Target sequence: MGHDPKELQTVMAAACPPDLELGFRPMFGGIMGYAAGQAFASLSNVGLALKMTGADHAAMRAVPDVRPLRYEPDDPPSKSYLLVPDAMLSDRDSLRSWIARSAAGLKPTTRTPRKKLSEGK

Starting nanobody (VHH) sequence: QVQLQESGGGLVQAGGSLRLSCAASGYTISTLPVGWYRQAPGKEREFVAAIRSGGTTYYADSVKGRFTISRDNAKNTVYLQMNSLKPEDTAVYYCAAPRSRENMIPGYWGQGTQVTVSS

A model of the two together, with the target as the first chain:
């Protein structure tokens, strides 16, 4: 069934770890969630998706009914964003755990490819 | 290199209509979303409308029922048909697109086209 991005935003904010710097911005047909200024969540009519990397991506893919994000049926599946199943949306503790793991995967040492400015050494 | 080029702006009386065009190059509109944002003087840029690759359309509440977004994939062009225009629709209108399906916020912007709705 279709999801309401604003309702998903409320669910995500309520589940989010209290020390996570959570932000939201409009996107094309939905809401993009940010952790410390980095995009990590997609909130749209297709559901709540979390950006997962490395071992955490594989671990979340093993959870029943987890699927890669697709905005349209004919789109290629997202390489990093995984849709949270409806059962997990209702399980605040599980959702909080995956939000935390998603956000932890976003903290590279720097995002300055040209080495113009060192941030957070 | 991606370029988004808007056209069709102008001066129109309240209640009138305009059709904006956004011609894309270096970007295939049939595979990623394209949309419109606008910025009135002294205000933040705000979402107006978007069309996703599958044809699904989205509108800000303030324009729903009055504006229609569409596209012509053969011309690689997105349109915004604006009907029943009001003075509060006065703004610079920008065509926008994300850089990838992995980050669906605006990453490419056109130069903007001025729409002025006189009372």
């Amino acid at each position: 069934m279709g999801h309401d991005p604003k309702e998903l935003q409320t669910v995500m904010a309520a589940a989010c770890p209290p020390d996570l710097e959570l932000g939201f911005r409009p996107m094309f047909g939905g809401i993009m969630g940010y952790a410390a200024g980095q995009a990590f969540a997609s909130l749209s009519n297709v559901g709540l998706a979390l950006k997962m990397t490395g071992a955490d991506h594989a671990a979340m893919r093993a959870v029943p009914d987890v699927r890669p994000l697709r905005y349209e049926p004919d789109d290629p599946p997202s390489k990093s964003y995984l849709l949270v199943p409806d059962a997990m949306l209702s399980d605040r503790d599980s959702l909080r755990s995956w939000i935390a793991r998603s956000a932890a995967g976003l903290k590279p040492t720097t995002r300055t490819p040209r080495k113009k400015l060192s941030e957070g050494k | 290199q991606v370029q988004l080029q808007e056209s069709g702006g102008g001066l129109v009386q309240a209640g009138g209509s305009l059709r904006l065009s956004c011609a894309a190059s270096g970007y295939t509109i049939s595979t990623l979303p394209v949309g419109w944002y606008r910025q009135a003087p002294g205000k933040e840029r705000e979402f107006v409308a978007a069309i996703r690759s599958g044809g699904t359309t989205y509108y800000a509440d303030s324009v729903k029922g009055r504006f229609t977004i569409s596209r012509d994939n053969a011309k690689n062009t997105v349109y915004l048909q604006m009907n029943s225009l009001k003075p509060e629709d006065t703004a610079v209108y920008y065509c926008a697109a994300p850089r990838s399906r992995e980050n669906m916020i605006p990453g490419y912007w056109g130069q903007g086209t001025q729409v002025t709705v006189s009372s």

The target was a TfoX N-terminal domain-containing protein from Alphaproteobacteria. Residues are numbered sequentially along each chain, not by an antibody scheme. All structures and binding effects here were predicted computationally, and none was measured.

The site centered on target loop residue Phe28, which was surrounded by binder Pro33 (CDR1), Tyr37 (framework), Ala50 (CDR2), and Ala96, Pro98 and Pro106 (CDR3). Binder Met104 and Ile105 extended the nonpolar contact to target Met27, Met32, Tyr34 and Tyr71. Polar contacts linked CDR2 to target Asn45, Glu72 and Asp75, and CDR3 to the target loop from Asp75 to Ser80.

## Round 1: P98D

P98D in CDR3 was computed to be unfavorable relative to the starting design. Both proline and aspartate lay against target Phe28, but a carboxylate is costly to shield from water and probably suited the aromatic ring less well.

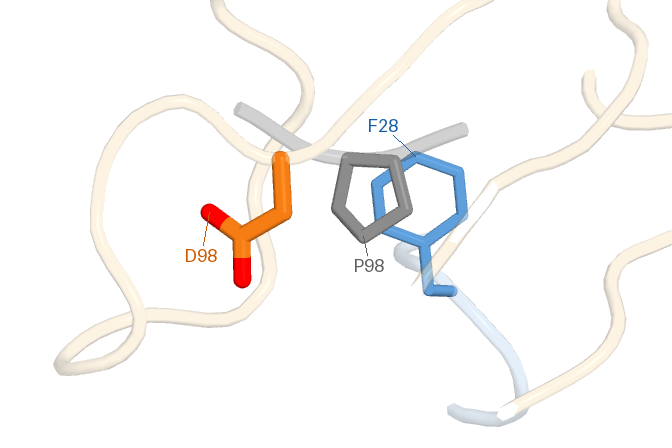
P98D beside target Phe28, with the old side chain gray, the new one orange and the target blue. Dashes in these pictures mark polar contacts in a single prediction; the discussion ignores those that don't recur across predictions.

## Round 2: A50W

A50W in CDR2 left predicted affinity about level and was not kept. Tryptophan retained alanine's contact with target Phe28 and reached Gly29, while CDR3 gained contacts with target Arg25, Met27 and Tyr81. Binder Tyr58 lost Gly29, however, and the added contacts brought no net benefit.

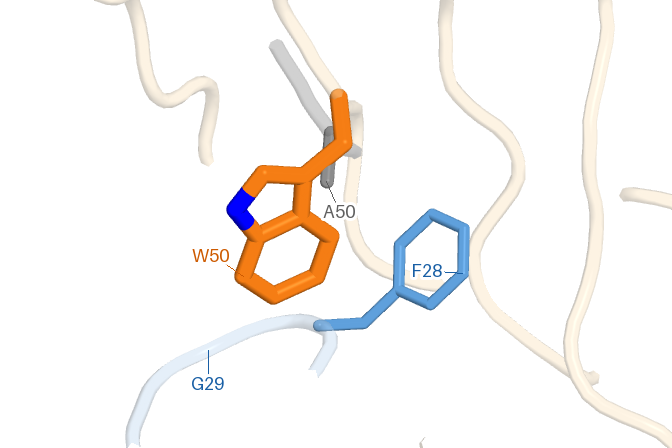
A50W with target Phe28 and Gly29.

## Round 3: P98E

With P98E, computed binding went down sharply. Proline had rested against target Phe28, whereas the glutamate variant could not be placed reliably on the target. As with aspartate, a charge beside the ring was a plausible cause.

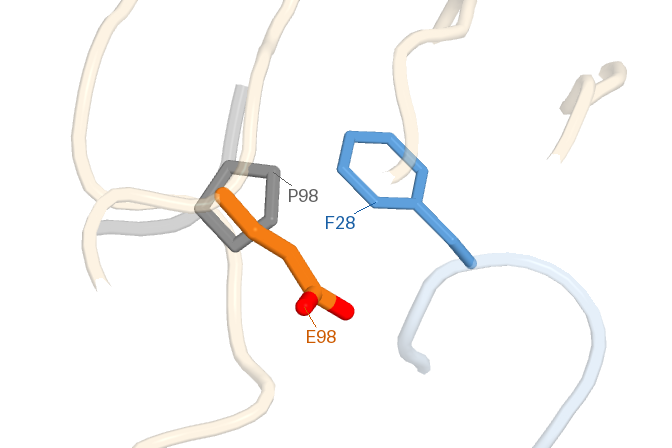
P98E near target Phe28.

## Round 4: R52K

R52K in CDR2 was expected to reduce affinity. Lysine kept the hydrogen bond to target Asn45 but lost arginine's salt bridge to Glu72 and its packing against Tyr71. Binder Met104 also lost target Met27. Positive charge alone apparently could not replace the broad, flat guanidinium group.

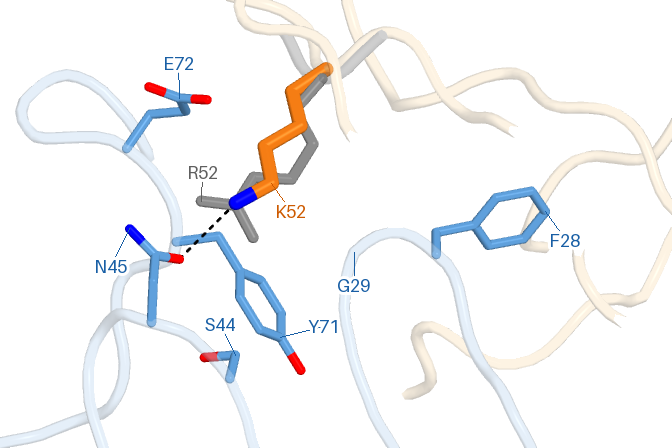
R52K with target Asn45, Tyr71 and Glu72.

## Round 5: G35W

Predicted affinity fell steeply with G35W in CDR1. Glycine had only grazed target Phe28, and no dependable complex emerged with tryptophan. The large indole may have occupied space needed by the target's ring.

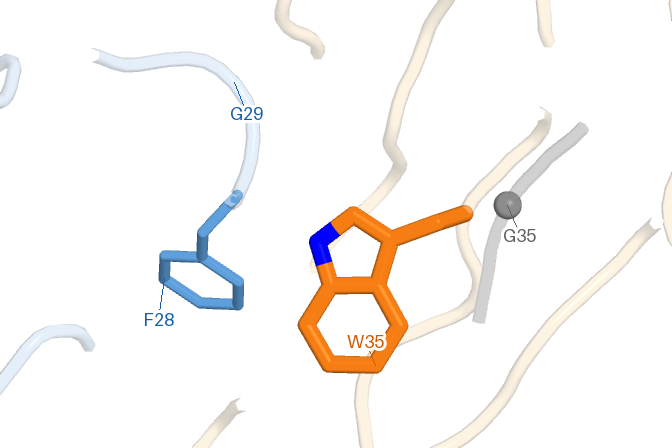
G35W near target Phe28 and Gly29.

## Round 6: M104I

M104I in CDR3 was computed to be roughly neutral, so methionine stayed. Isoleucine preserved the packing against target Met27 and Tyr71, although the backbone hydrogen bond to Phe28 disappeared. Either hydrophobic side chain seemed adequate in this setting.

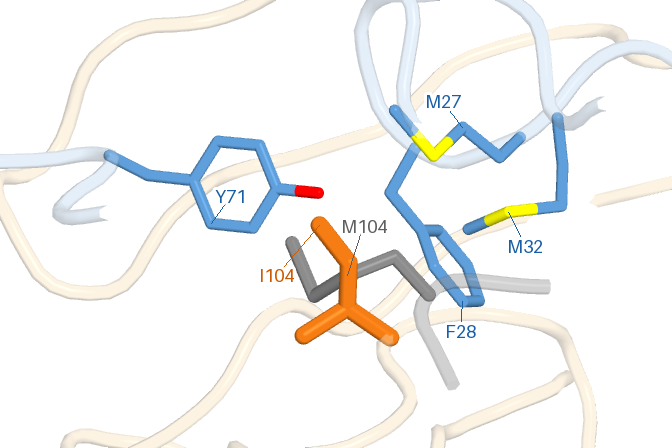
M104I among target Met27, Phe28, Met32 and Tyr71.

## Round 7: I105L

Computed binding hardly moved with I105L in CDR3, which was set aside. Leucine held on to target Met32 but lost Tyr34, while binder Glu102 gained contact with target Lys79. These small shifts may have offset each other.

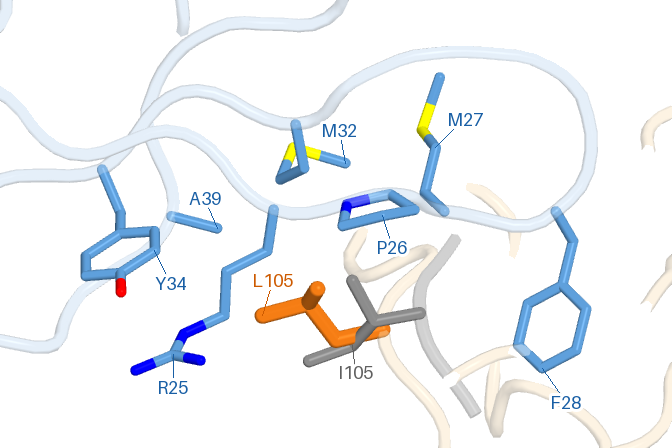
I105L with target Met32, Tyr34 and neighboring residues.

## Round 8: N103D

N103D in CDR3 was expected to enhance affinity and entered the working design. Asparagine had merely brushed target Tyr34 and Ala39, whereas aspartate formed a salt bridge with Lys51 and a hydrogen bond with Tyr81. Adding a complementary charge at nearly constant size likely explained the gain. Binder Glu102 also added contacts with target Lys79 and the Ser80 backbone, while binder Met104 lost target Met27.

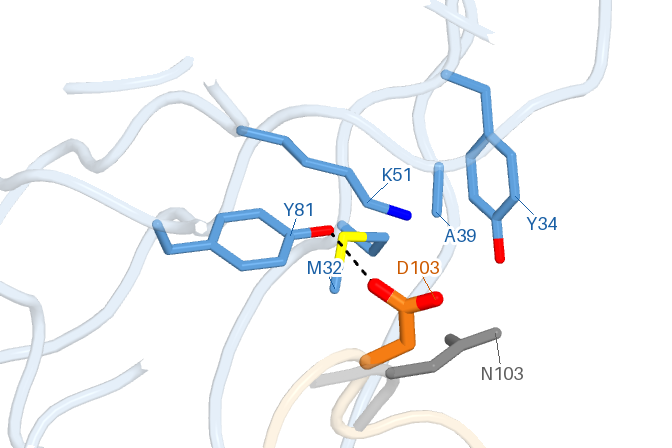
N103D with target Tyr34, Ala39, Lys51 and Tyr81.

## Round 9: D103T

D103T was inferior by the score to the working design carrying Asp103. Threonine lay against target Met32 and Tyr81 but gave up the Lys51 salt bridge and the Tyr81 hydrogen bond. New packing elsewhere, involving binder Phe47 and Met104, apparently did not compensate.

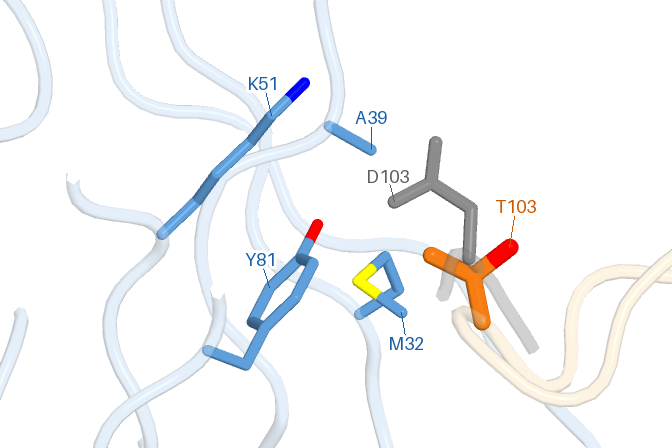
D103T with target Met32, Lys51 and Tyr81.

## Round 10: A97V

Predicted affinity was essentially unchanged by A97V in CDR3, and alanine was retained. Both residues made only glancing contact with target Phe28, so the extra methyl groups seemed to add little to the interface.

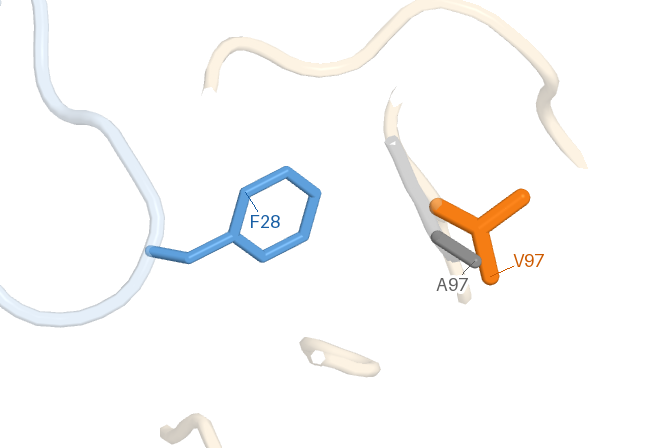
A97V near target Phe28.

## Round 11: P98V

Computed binding went down with P98V. Valine still touched target Phe28, and binder Phe47 gained target Met27, but the salt bridge from binder Asp103 to target Lys51 was lost. Since even a nonpolar replacement fell short, proline's rigid ring may have helped to shape CDR3.

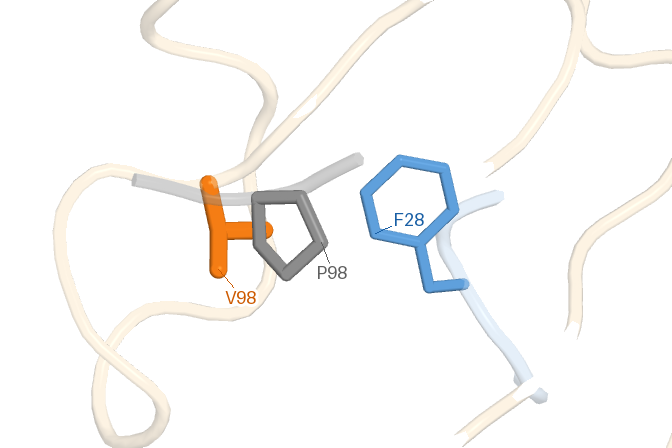
P98V beside target Phe28.

## Round 12: G35R

G35R was computed to be strongly unfavorable. Glycine had sat at the edge of target Phe28, and the arginine variant had no reliable bound arrangement. The similar result with chemically different tryptophan suggested a lack of room.

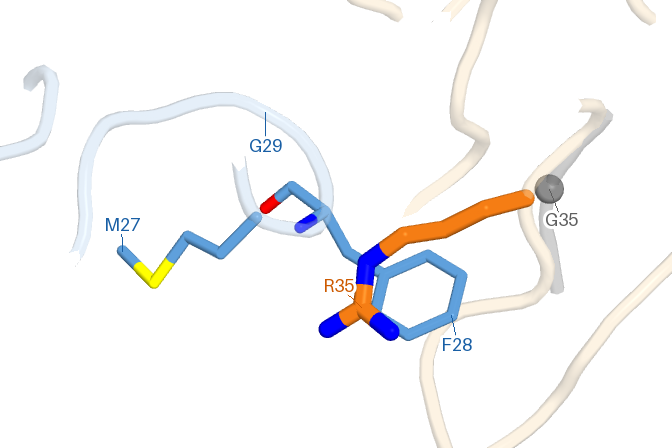
G35R laid onto the earlier design's pose, with target Met27, Phe28 and Gly29.

## Round 13: A50Y

A50Y was far inferior by the score. Tyrosine added target Gly29 to alanine's Phe28 contact, and binder Met104 also gained Phe28. However, binder Pro33 lost that ring, and binder Arg52 lost its hydrogen bond to target Asn45. Disturbance of these neighbors was a likelier cause than size alone, because the larger tryptophan had been tolerated in the starting design.

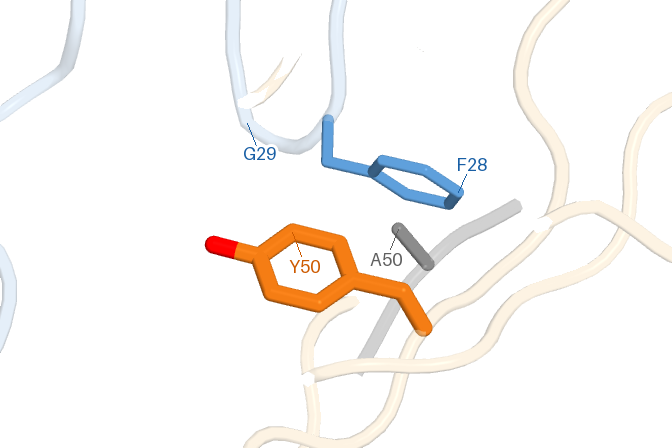
A50Y with target Phe28 and Gly29.

## Round 14: D103S

Predicted affinity fell with D103S. Serine made no persistent target contact, forfeiting aspartate's bonds to Lys51 and Tyr81. Binder Phe47 gained target Phe28, but binder Pro33 lost it, and binder Glu102 lost its bond to the target Ser80 backbone. As with threonine, a hydroxyl seemed a poor substitute for the carboxylate.

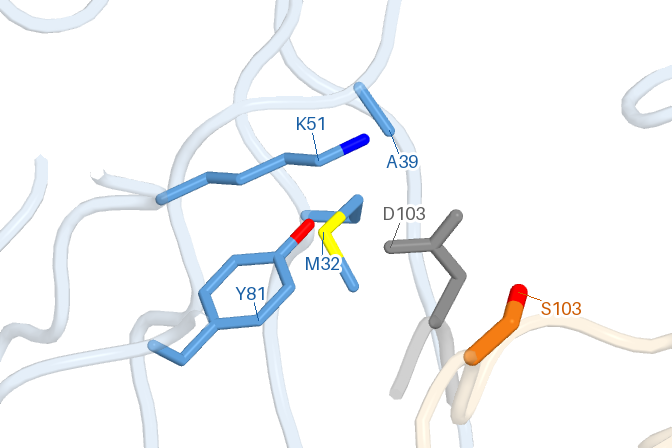
D103S near target Lys51 and Tyr81.

## Round 15: R52Y

R52Y was computed to be favorable and joined N103D in the working design. By this stage, arginine hydrogen-bonded to target Asn45 and lay against Tyr71 and Glu72 without its earlier salt bridge. Tyrosine kept that packing and gave up Asn45, but contacted Phe28 and hydrogen-bonded to its backbone. In the binder framework, Phe47 gained target Phe28 and Gly29, and Tyr37 bonded to the target Met27 backbone. A flat ring tipped with a hydroxyl probably suited this partly aromatic surface better than either basic residue.

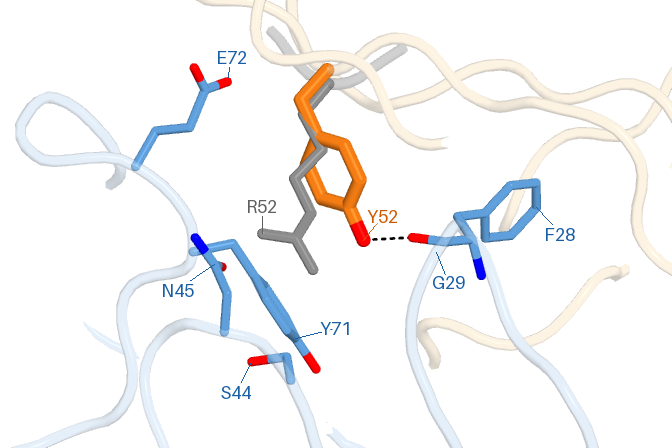
R52Y among target Phe28, Asn45, Tyr71 and Glu72.

## Round 16: M104I

When M104I was tried on the updated working design, computed binding went up, and the swap was kept. Methionine by then touched only target Tyr71, whereas isoleucine reached Met27 and Phe28 as well. Binder Ser53 also shifted its hydrogen bonding from target Glu72 to Asp75. The contrast with round 6 suggested a dependence on context: this time isoleucine supplied packing that methionine lacked, with no backbone bond to lose.

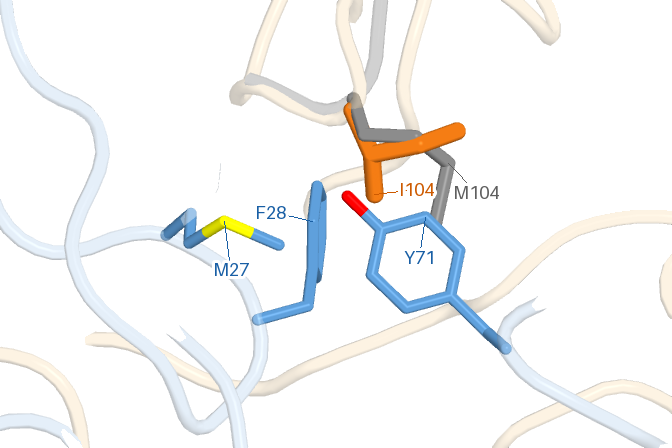
M104I with target Met27, Phe28 and Tyr71.

## Round 17: Y58R

Y58R in CDR2 was about equal by the score and was not adopted. Arginine preserved tyrosine's contact with target Gly29 and its hydrogen bond to Asn45, which may explain the tolerance. Packing against Asn45 was lost, as was that of binder Arg101 against target Pro76.

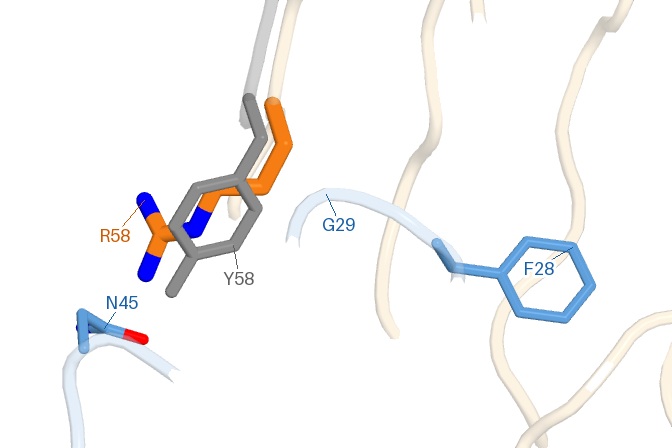
Y58R with target Phe28, Gly29 and Asn45.

## The final design and what the predictions favored

The best design carried R52Y/N103D/M104I. It was far superior to the start by the score, and its interface was predicted with confidence.

Final sequence: QVQLQESGGGLVQAGGSLRLSCAASGYTISTLPVGWYRQAPGKEREFVAAIYSGGTTYYADSVKGRFTISRDNAKNTVYLQMNSLKPEDTAVYYCAAPRSREDIIPGYWGQGTQVTVSS

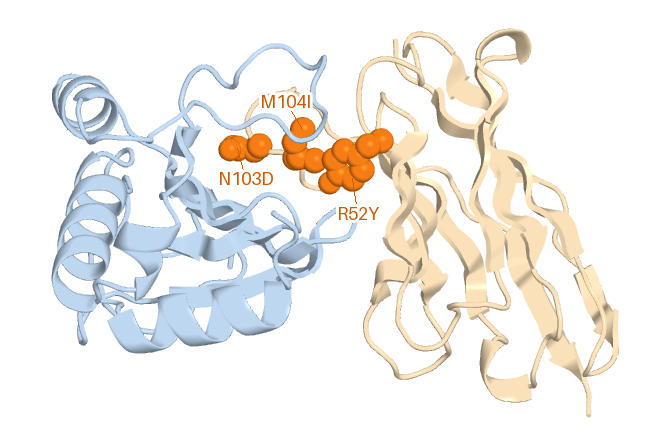
The final complex, with the target pale blue, the binder pale orange and the R52Y/N103D/M104I side chains as orange spheres.

The predictions favored a largely nonpolar pocket around target Phe28, lined by binder Pro33, Tyr37, Phe47, Ala50, Ala96, Pro98 and Pro106. Beside it, they preferred tyrosine at binder position 52, spanning target Phe28, Tyr71 and Glu72, and aspartate at 103, pairing with target Lys51 and Tyr81. With those present, branched, hydrophobic isoleucine was preferred at 104. Binder Glu102 supplied hydrogen bonds to the target loop from Ser78 to Ser80, although it was never varied. There was more latitude at binder positions 58 (tyrosine or arginine), 97 (alanine or valine) and 105 (isoleucine or leucine).

The binder changes to avoid, according to the predictions, were bulky residues at 35, tyrosine at 50, lysine at 52, acidic residues or valine in place of Pro98, and loss of the carboxylate at 103.